Tuning a nanobody against an MmcQ/YjbR family protein

The starting design is a 114-residue nanobody that lies against a mostly helical face of an MmcQ/YjbR family DNA-binding protein from Bacteroidota. All the structures and binding outcomes here are computer predictions, not measurements.

Target: MSSNDNFRQIALSFAETTEVPHFEKHAFRSNKKIFATLIEESGLGVALLSQAEQYIFCKTDEKNIYPVPNKWGLKGATYLIVKNISKKLLKEILETAYQLSLQPAPAKSK

Starting nanobody: DVQLQESGGGLVQAGGSLRLSCAASGSTFRRYIVGWWRQAPGKEREFVARILSSGSSYLADSVKGRFTISIDSAENTLALQMNRLKPEDTAVYYCFAARRDIYWGQGTQVTVSS

The two are predicted to dock like this:
Amino acid sequence: MSSNDNFRQIALSFAETTEVPHFEKHAFRSNKKIFATLIEESGLGVALLSQAEQYIFCKTDEKNIYPVPNKWGLKGATYLIVKNISKKLLKEILETAYQLSLQPAPAKSK
Amino acid sequence: DVQLQESGGGLVQAGGSLRLSCAASGSTFRRYIVGWWRQAPGKEREFVARILSSGSSYLADSVKGRFTISIDSAENTLALQMNRLKPEDTAVYYCFAARRDIYWGQGTQVTVSS
Repeated sequence: MSSNDNFRQIALSFAETTEVPHFEKHAFRSNKKIFATLIEESGLGVALLSQAEQYIFCKTDEKNIYPVPNKWGLKGATYLIVKNISKKLLKEILETAYQLSLQPAPAKSK
Repeated sequence: DVQLQESGGGLVQAGGSLRLSCAASGSTFRRYIVGWWRQAPGKEREFVARILSSGSSYLADSVKGRFTISIDSAENTLALQMNRLKPEDTAVYYCFAARRDIYWGQGTQVTVSS
């Protein structure tokens, strides 16, 4: 089973999760929120984490888990080099992103 | 918000053991990523270990096989069992809890003499 297949299998294992294909990119949505994407051609995944969660997981393996280099990365979007991440760690990251997607948005001050 | 308090640091000879504890107040560890970082003098902070509420744990390669991380949800405490300690394990050890924000303890000194 390819590392891309492992990513897809794990993401789709979470309750009420669907896959939305779009060209080279596949998005995984919990309820109504996207929590992860995969670019199959490159094996590059993205997990939508909080900034705190991103920090912790990036420090686990900075070569293979690192922020997306844009404003989304500053908010927690995190690149995963899927073929270089163990199935166990991949499941932990994707489950974390999934659980975050179930939480209500933080209250705004204004 | 969660407040974190470390304990269990101290001086120990190489080959010895120590058990660090981190107590949480203000909130439970549930749904947090919790764990330990350390910082030796003149070095960058180094990840040591973390554990999810599911019990799934991850340890840095430098401590794997020697350290064990655990969580006691009934007592709302996090533990780090450190065995076969080496002088390079000397550092200030920080407890952390992460969810949307990251919370740190004050740190506890561990000194391993040769």

Residues are numbered sequentially along each chain, without an antibody numbering scheme. The nanobody's I33, W37 and F96 cover a largely hydrophobic patch around the target's Y55, I56 and F57. In CDR2, R50, L52 and S56 gather around the target's E92, with R50 forming a salt bridge. R31 in CDR1 hydrogen bonds to the target's Q99, and R100 in CDR3 reaches the target loop holding P104 and P106.

Each mutant is compared with the template, the best design so far. Its swaps, always in the nanobody, carry forward only if it becomes the new template.

With I102F, predicted binding is essentially unchanged. Isoleucine only grazes the target's A52 and I56, while the larger ring rests against both and against Y55. The nanobody's W37 loses touch with the target's K59, however, and the added contact brings no net gain. The template keeps I102.

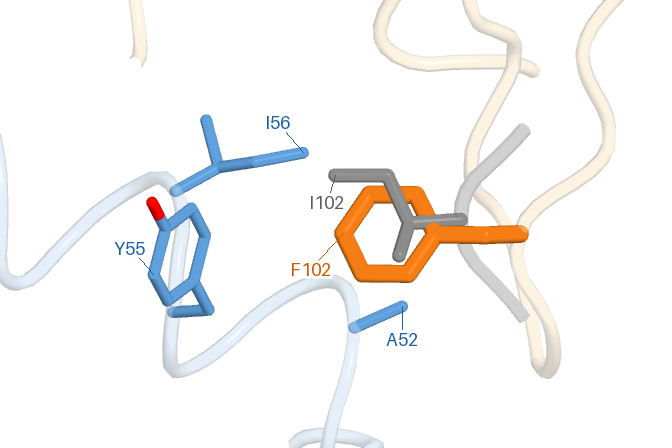
I102F beside the target's A52, Y55 and I56, with the old side chain in gray, the new one in orange and target residues in blue. Only one of the repeated predictions is pictured each time, with dashes for its possible hydrogen bonds; the text counts only contacts that most of the models share.

Y58P/R100S/D101N is predicted to impair binding severely, and no reliable binding mode emerges. In the template, Y58 leans on the target's T60 and R100 lies along its L100 and P106, while D101 hardly participates. Serine is probably too short to replace arginine, and proline may distort CDR2, but their effects cannot be separated.

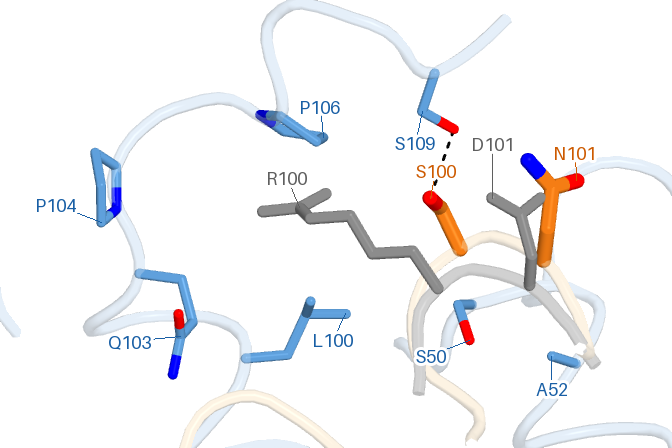
R100S and D101N near the target's A52, L100, P104 and P106.

R31W/R50K ranks far lower, also without a dependable placement. Tryptophan may not reproduce R31's hydrogen bond to the target's Q99. Lysine keeps the charge that R50 offers the target's E92, but has less reach and fewer hydrogen-bond donors. Either swap could be responsible.

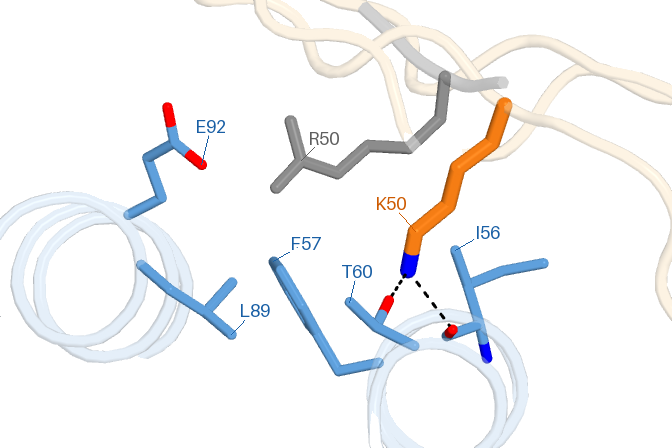
R50K among the target's I56, F57, T60 and E92.

R50G/R100L is predicted to destabilize the complex greatly, leaving its geometry uncertain. Glycine cannot form the salt bridge to the target's E92, and leucine has no polar tip to offer the backbone of its P104. Polar anchors at separate parts of the site thus disappear together.

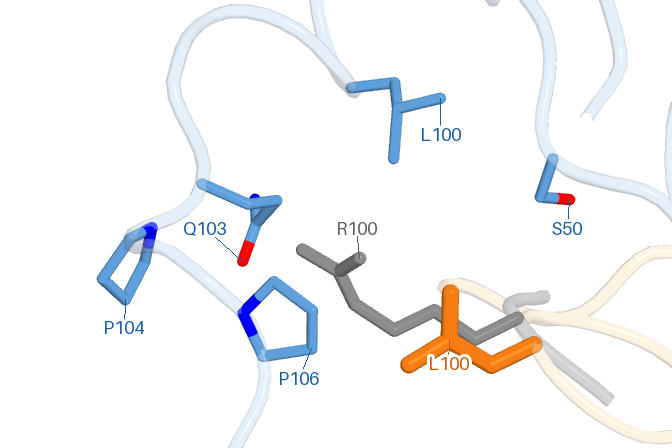
R100L near the target's L100, Q103, P104 and P106.

For L52F/S56G/I102T, predicted binding is much weaker, with no convincing docked structure. L52 and S56 both touch the target's E92 in the template, so a bulkier ring and a missing hydroxyl may upset that corner. I102 has little contact to lose.

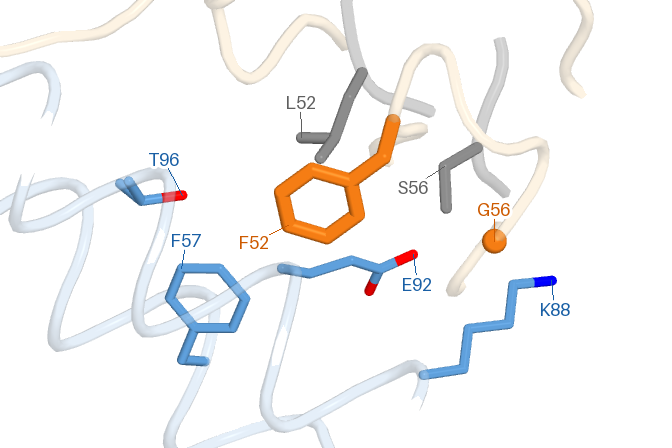
L52F and S56G by the target's F57, K88, E92 and T96.

S57F is predicted to improve binding greatly and becomes the template. Its own contacts do not explain why: serine and phenylalanine both hydrogen bond through the backbone to the target's K88. Nearby, S56 gives up its hydrogen bond to the target's E92, while R50 gains one to T60 and settles against I56 and E92. The ring may help indirectly, by changing how CDR2 sits.

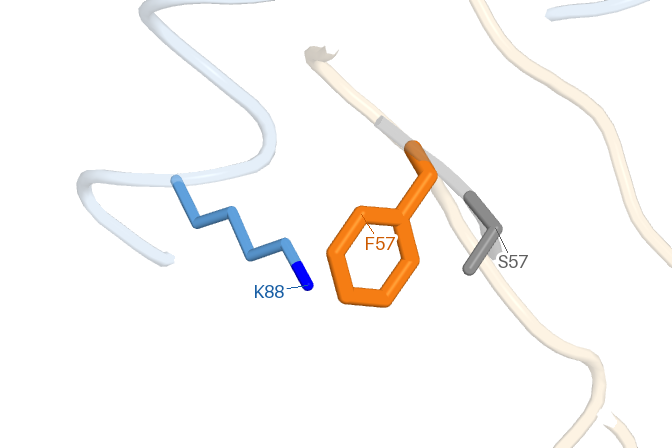
S57F next to the target's K88.

S56L/Y58K ranks far below this new template. Leucine trades serine's hydrogen bond with the target's E95 for contact with K88 and L89. Lysine still reaches the target's T60, but lacks tyrosine's contact with L89. R50 also loses its hydrogen bond to T60 and some of its packing, suggesting a disturbance across CDR2.

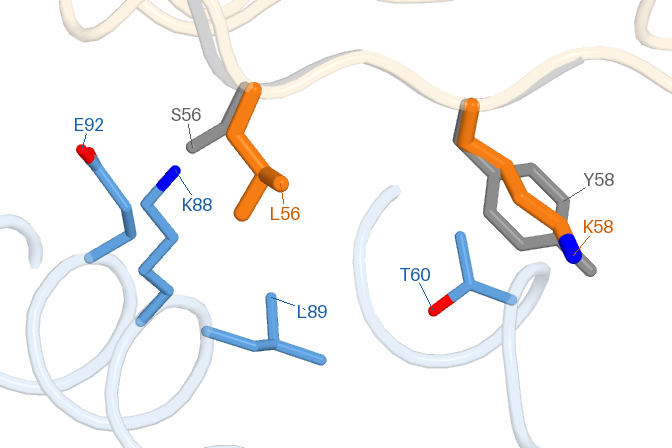
Y58K and S56L near the target's T60, K88, L89 and E92, with the old binder laid onto the new pose.

L52N/R100Y is predicted to stabilize the complex, and both swaps enter the template. Leucine merely rests against the target's E92 and E95, whereas asparagine hydrogen bonds to E95, a plausible better match for an acidic surface. Tyrosine preserves arginine's contacts with the target's L100, P106 and P104 backbone, so these need no positive charge. Neither swap can be credited alone.

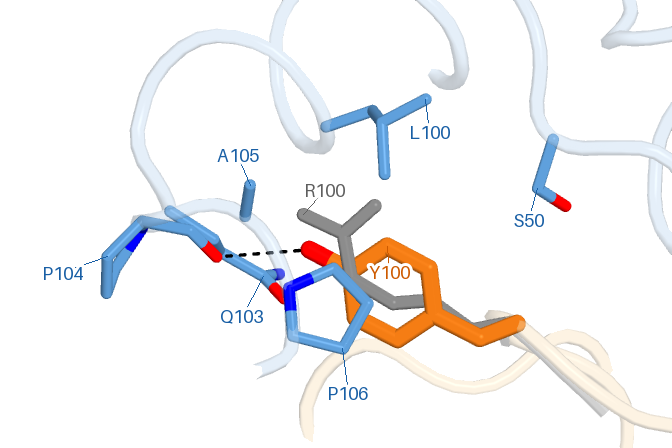
R100Y alongside the target's L100, Q103, P104 and P106.

With F57T, predicted binding is reduced. The backbone hydrogen bond to the target's K88 survives, and changes elsewhere are small, so the contacts again say little. Phenylalanine now outranks both serine and threonine here, perhaps because its bulk supports the loop's shape.

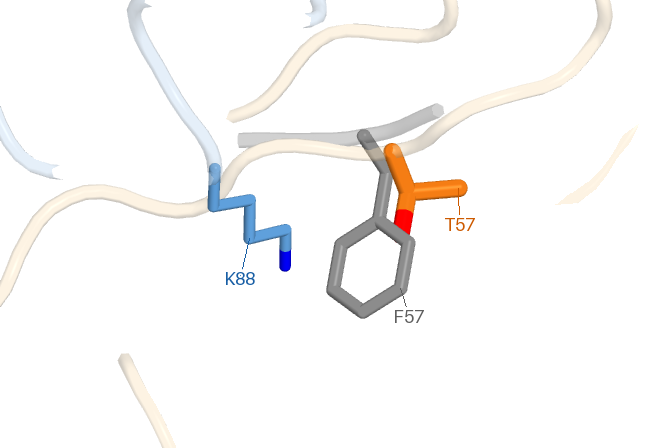
F57T beside the target's K88.

Y58T/F96W/Y100H ranks lower. Threonine gains a hydrogen bond to the target's E92 but gives up tyrosine's contacts with T60 and L89. Tryptophan meets the target's I56 as phenylalanine did, while histidine only brushes the area around its L100. The nanobody's W37 also comes away from the target's Y55 and K59. The combined loss of packing may outweigh the new bond.

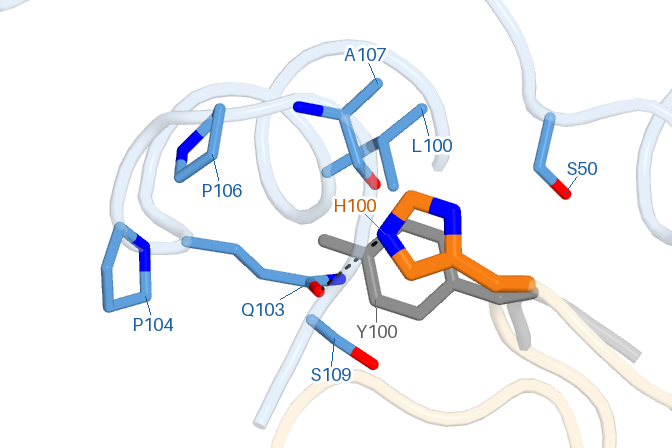
Y100H near the target's L100, Q103, P104 and P106.

Predicted binding is stronger for I33L/Y100H/I102L, which becomes the template. L33 keeps the target's F57 and exchanges contact with acidic E53 for hydrophobic I56, which W37 now touches too. The nanobody's L102 retains the target's Y55 but not A52, and R31 gains a hydrogen bond to Q99. H100 keeps only the contact with the target's P106. Better hydrophobic matching may explain the gain. Y100H has now appeared in both a lower- and a higher-ranking mutant, so its own effect is unclear.

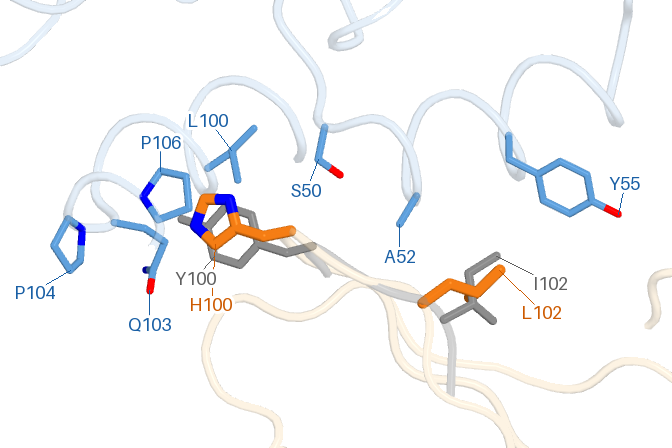
Y100H and I102L with the target's A52, Y55, L100 and P106.

R31Y/S56E/A98G is predicted to impair binding sharply. Tyrosine keeps only Q103 of R31's target partners, losing Q99 and L102, and glycine gives up most of alanine's contact with the target's A52. Glutamate forms a salt bridge with the target's K91 but sits close to E95, where like charges probably repel. N52 also loses hydrogen bonds to the target's E95 and E92 backbone.

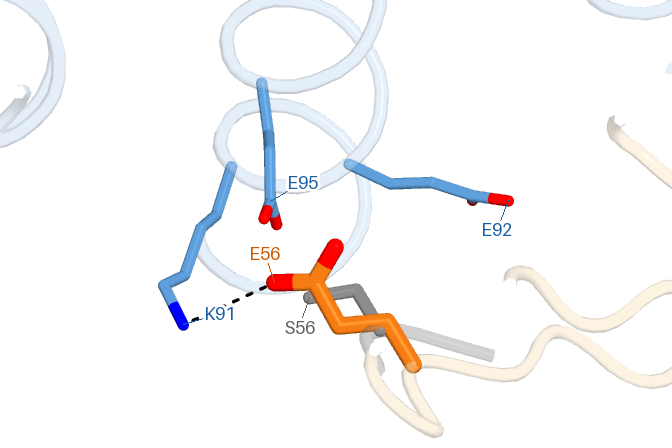
S56E among the target's K91, E92 and E95.

S54L/S56A/H100F ranks much lower. Phenylalanine touches more of the target than histidine did, adding L100 and Q103. But removing the serine hydroxyls costs their hydrogen bonds to the target's Q99 and E95, and N52 loses its bonds to T96 and the E92 backbone. Extra hydrophobic contact does not appear to compensate for this thinner polar network.

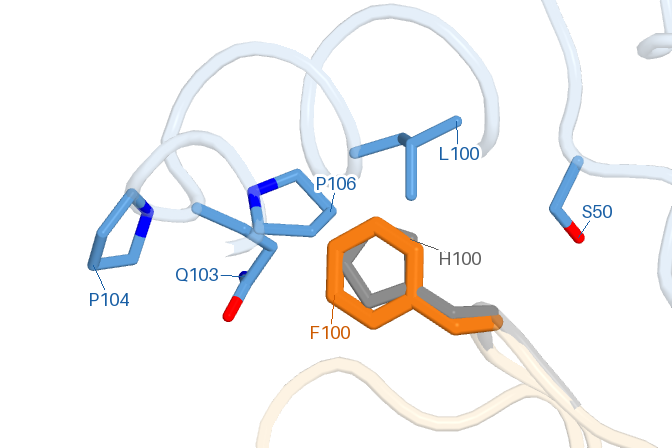
H100F against the target's L100, Q103 and P106.

Y58F/F96L/A98F is predicted to destabilize the complex substantially, and the nanobody shifts position. F58 leaves the target's T60 for K88 and E92 while keeping L89, and L96 scarcely reaches the target's I56. F98 spreads from the target's A52 onto E53 and I56, perhaps needing more room than the original pose allows. R31 loses its hold on the target's Q99, L102 and Q103.

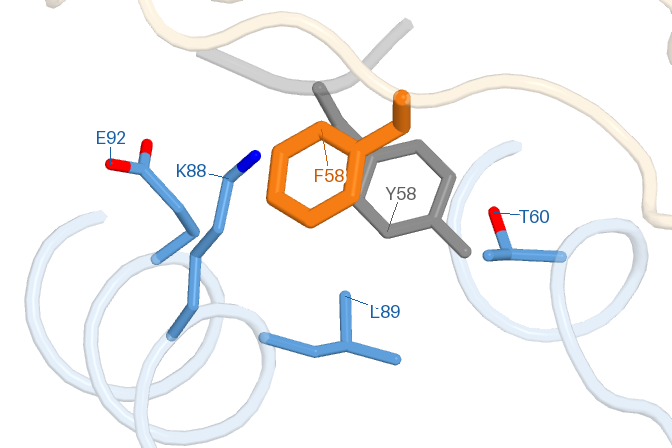
Y58F near the target's T60, K88, L89 and E92.

With R50F/N52E/A98S, predicted binding is far weaker and the nanobody cannot be placed with confidence. The swaps remove the charge that pairs with the target's E92, put an acid where N52 bonded to its E95, and add a hydroxyl by its A52. A more negative CDR2 is probably a poor partner for this acidic helix.

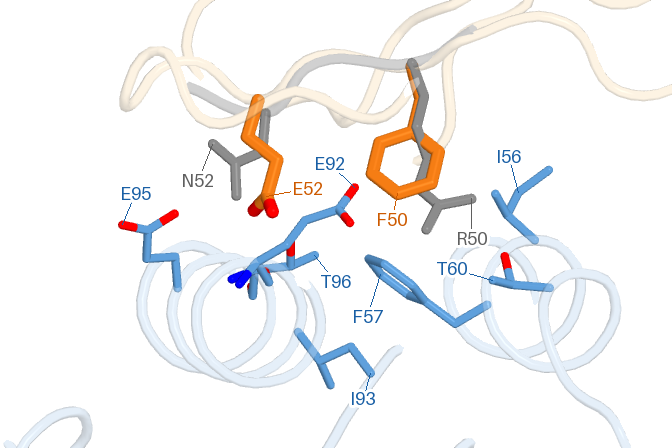
R50F and N52E near the target's F57, T60, E92 and E95, with the mutant laid onto the earlier design's pose.

L33I/F57S/D101R ranks far lower. I33 returns from the target's I56 to E53, and W37 loses I56 as well. S57 keeps the backbone bond to the target's K88, and R101, like the aspartate before it, makes almost no contact. The drop fits the earlier preference for phenylalanine at nanobody position 57, though the other swaps may contribute.

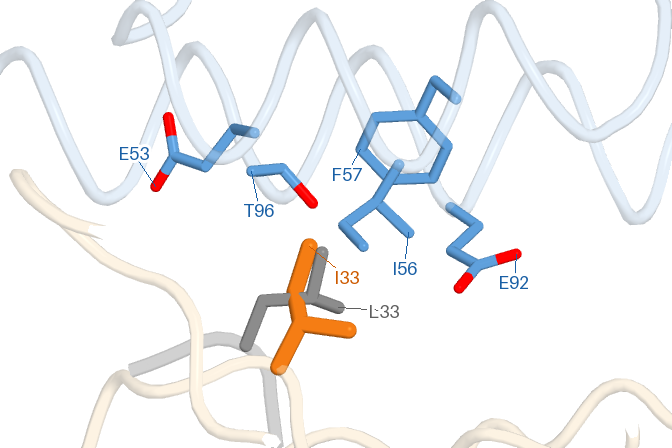
L33I beside the target's E53, I56 and F57.

Predicted binding is greatly reduced for R31K/L33S/A98I, which yields no trustworthy arrangement. Serine withdraws hydrophobic cover from the target's I56 and F57, lysine may not match arginine's fit along its Q99, and isoleucine may crowd its A52. Without a reliable structure, these remain guesses.

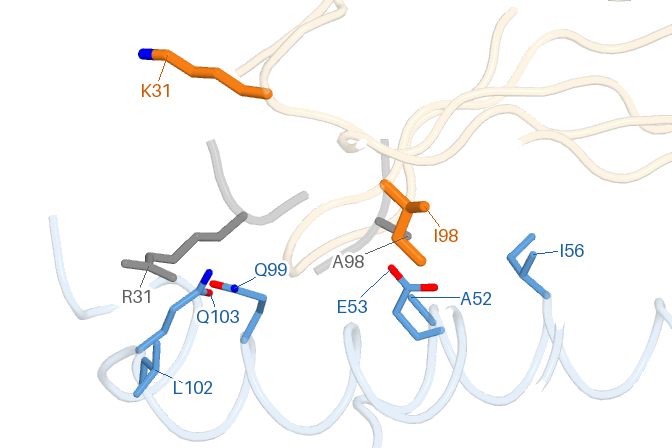
A98I and R31K with the target's A52, I56, Q99 and Q103.

R50S/S56A/Y58L is predicted to impair binding heavily. S50 still hydrogen bonds to the target's E92, but loses arginine's salt bridge and its reach to I56, F57 and T60. A56 cannot bond to the target's E95. L58 preserves tyrosine's contacts with the target's T60 and L89, so the lost polar side chains are the likelier cause.

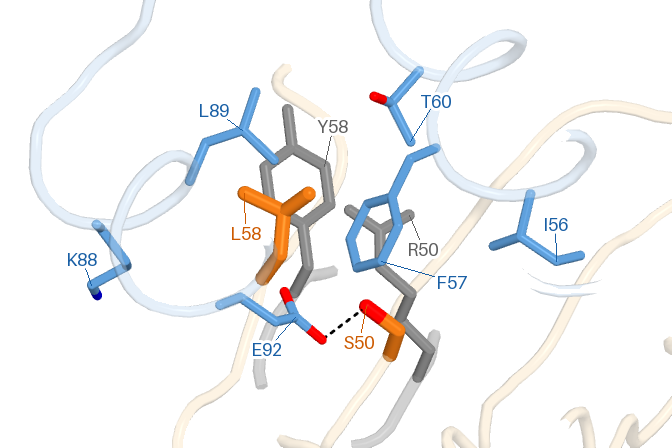
R50S and Y58L among the target's I56, F57, T60, L89 and E92.

S56N ranks far lower, despite the modest change in chemistry. Asparagine keeps the hydrogen bond to the target's E95 but loses serine's close fit against E92. N52's bonds to the target's T96 and E92 backbone disappear, as does R31's to Q99. This lone swap suggests that keeping one hydrogen bond is not enough if the larger side chain unsettles its neighbors.

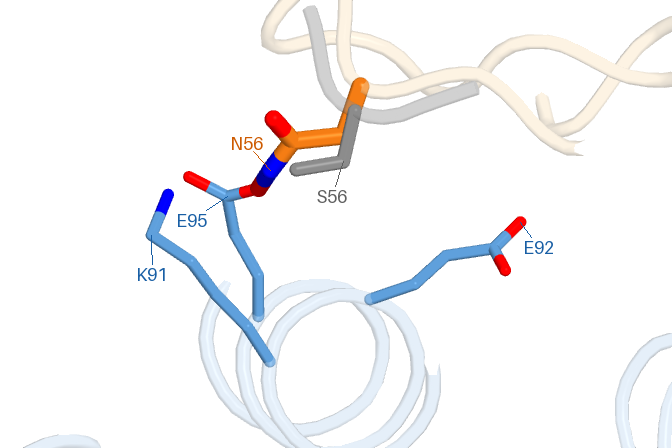
S56N by the target's K91, E92 and E95.

The best design overall carries I33L/L52N/S57F/R100H/I102L. Its predicted binding is much stronger than the starting design's, and its interface is modelled with confidence.

Final nanobody: DVQLQESGGGLVQAGGSLRLSCAASGSTFRRYLVGWWRQAPGKEREFVARINSSGSFYLADSVKGRFTISIDSAENTLALQMNRLKPEDTAVYYCFAARHDLYWGQGTQVTVSS

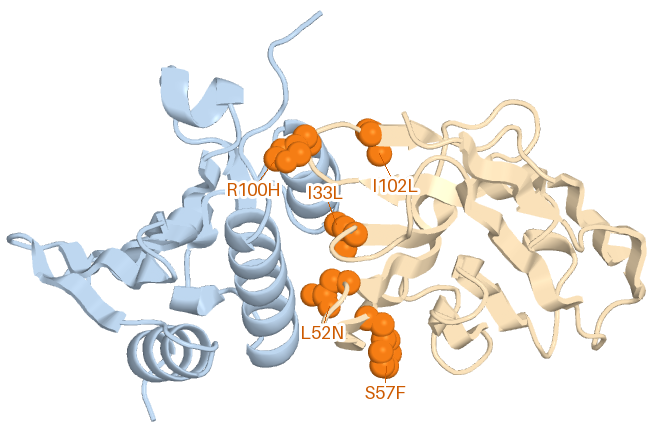
The final complex, with the target in pale blue, the nanobody in pale orange and side chains that differ from the start as orange spheres.

The predictions favor a binder that meets the target's E92, E95, T96 and Q99 with well-fitted polar groups. On the nanobody, that means arginine at 50 to pair with E92 and reach T60, asparagine at 52, serines at 54 and 56, and arginine at 31 along Q99. Every mutant that replaces R31, R50 or S56 ranks lower, though only S56 is tested alone. Phenylalanine at 57 has the clearest support of any swap, even though its contact with the target is through the backbone.

For the target's Y55, I56 and F57, the predictions favor hydrophobic cover from the nanobody's L33, W37, F96 and L102, with a small alanine at 98 facing the target's A52 and Y58 over its T60 and L89. Nanobody position 100 appears more flexible, with arginine, tyrosine and histidine all reaching the target's P106 in successive templates. The changes to avoid are acids near the target's E92 and E95, lost hydroxyls or extra bulk at nanobody positions 54 and 56, small residues at 57, and added contacts that come at the expense of the CDR2 hydrogen-bond network.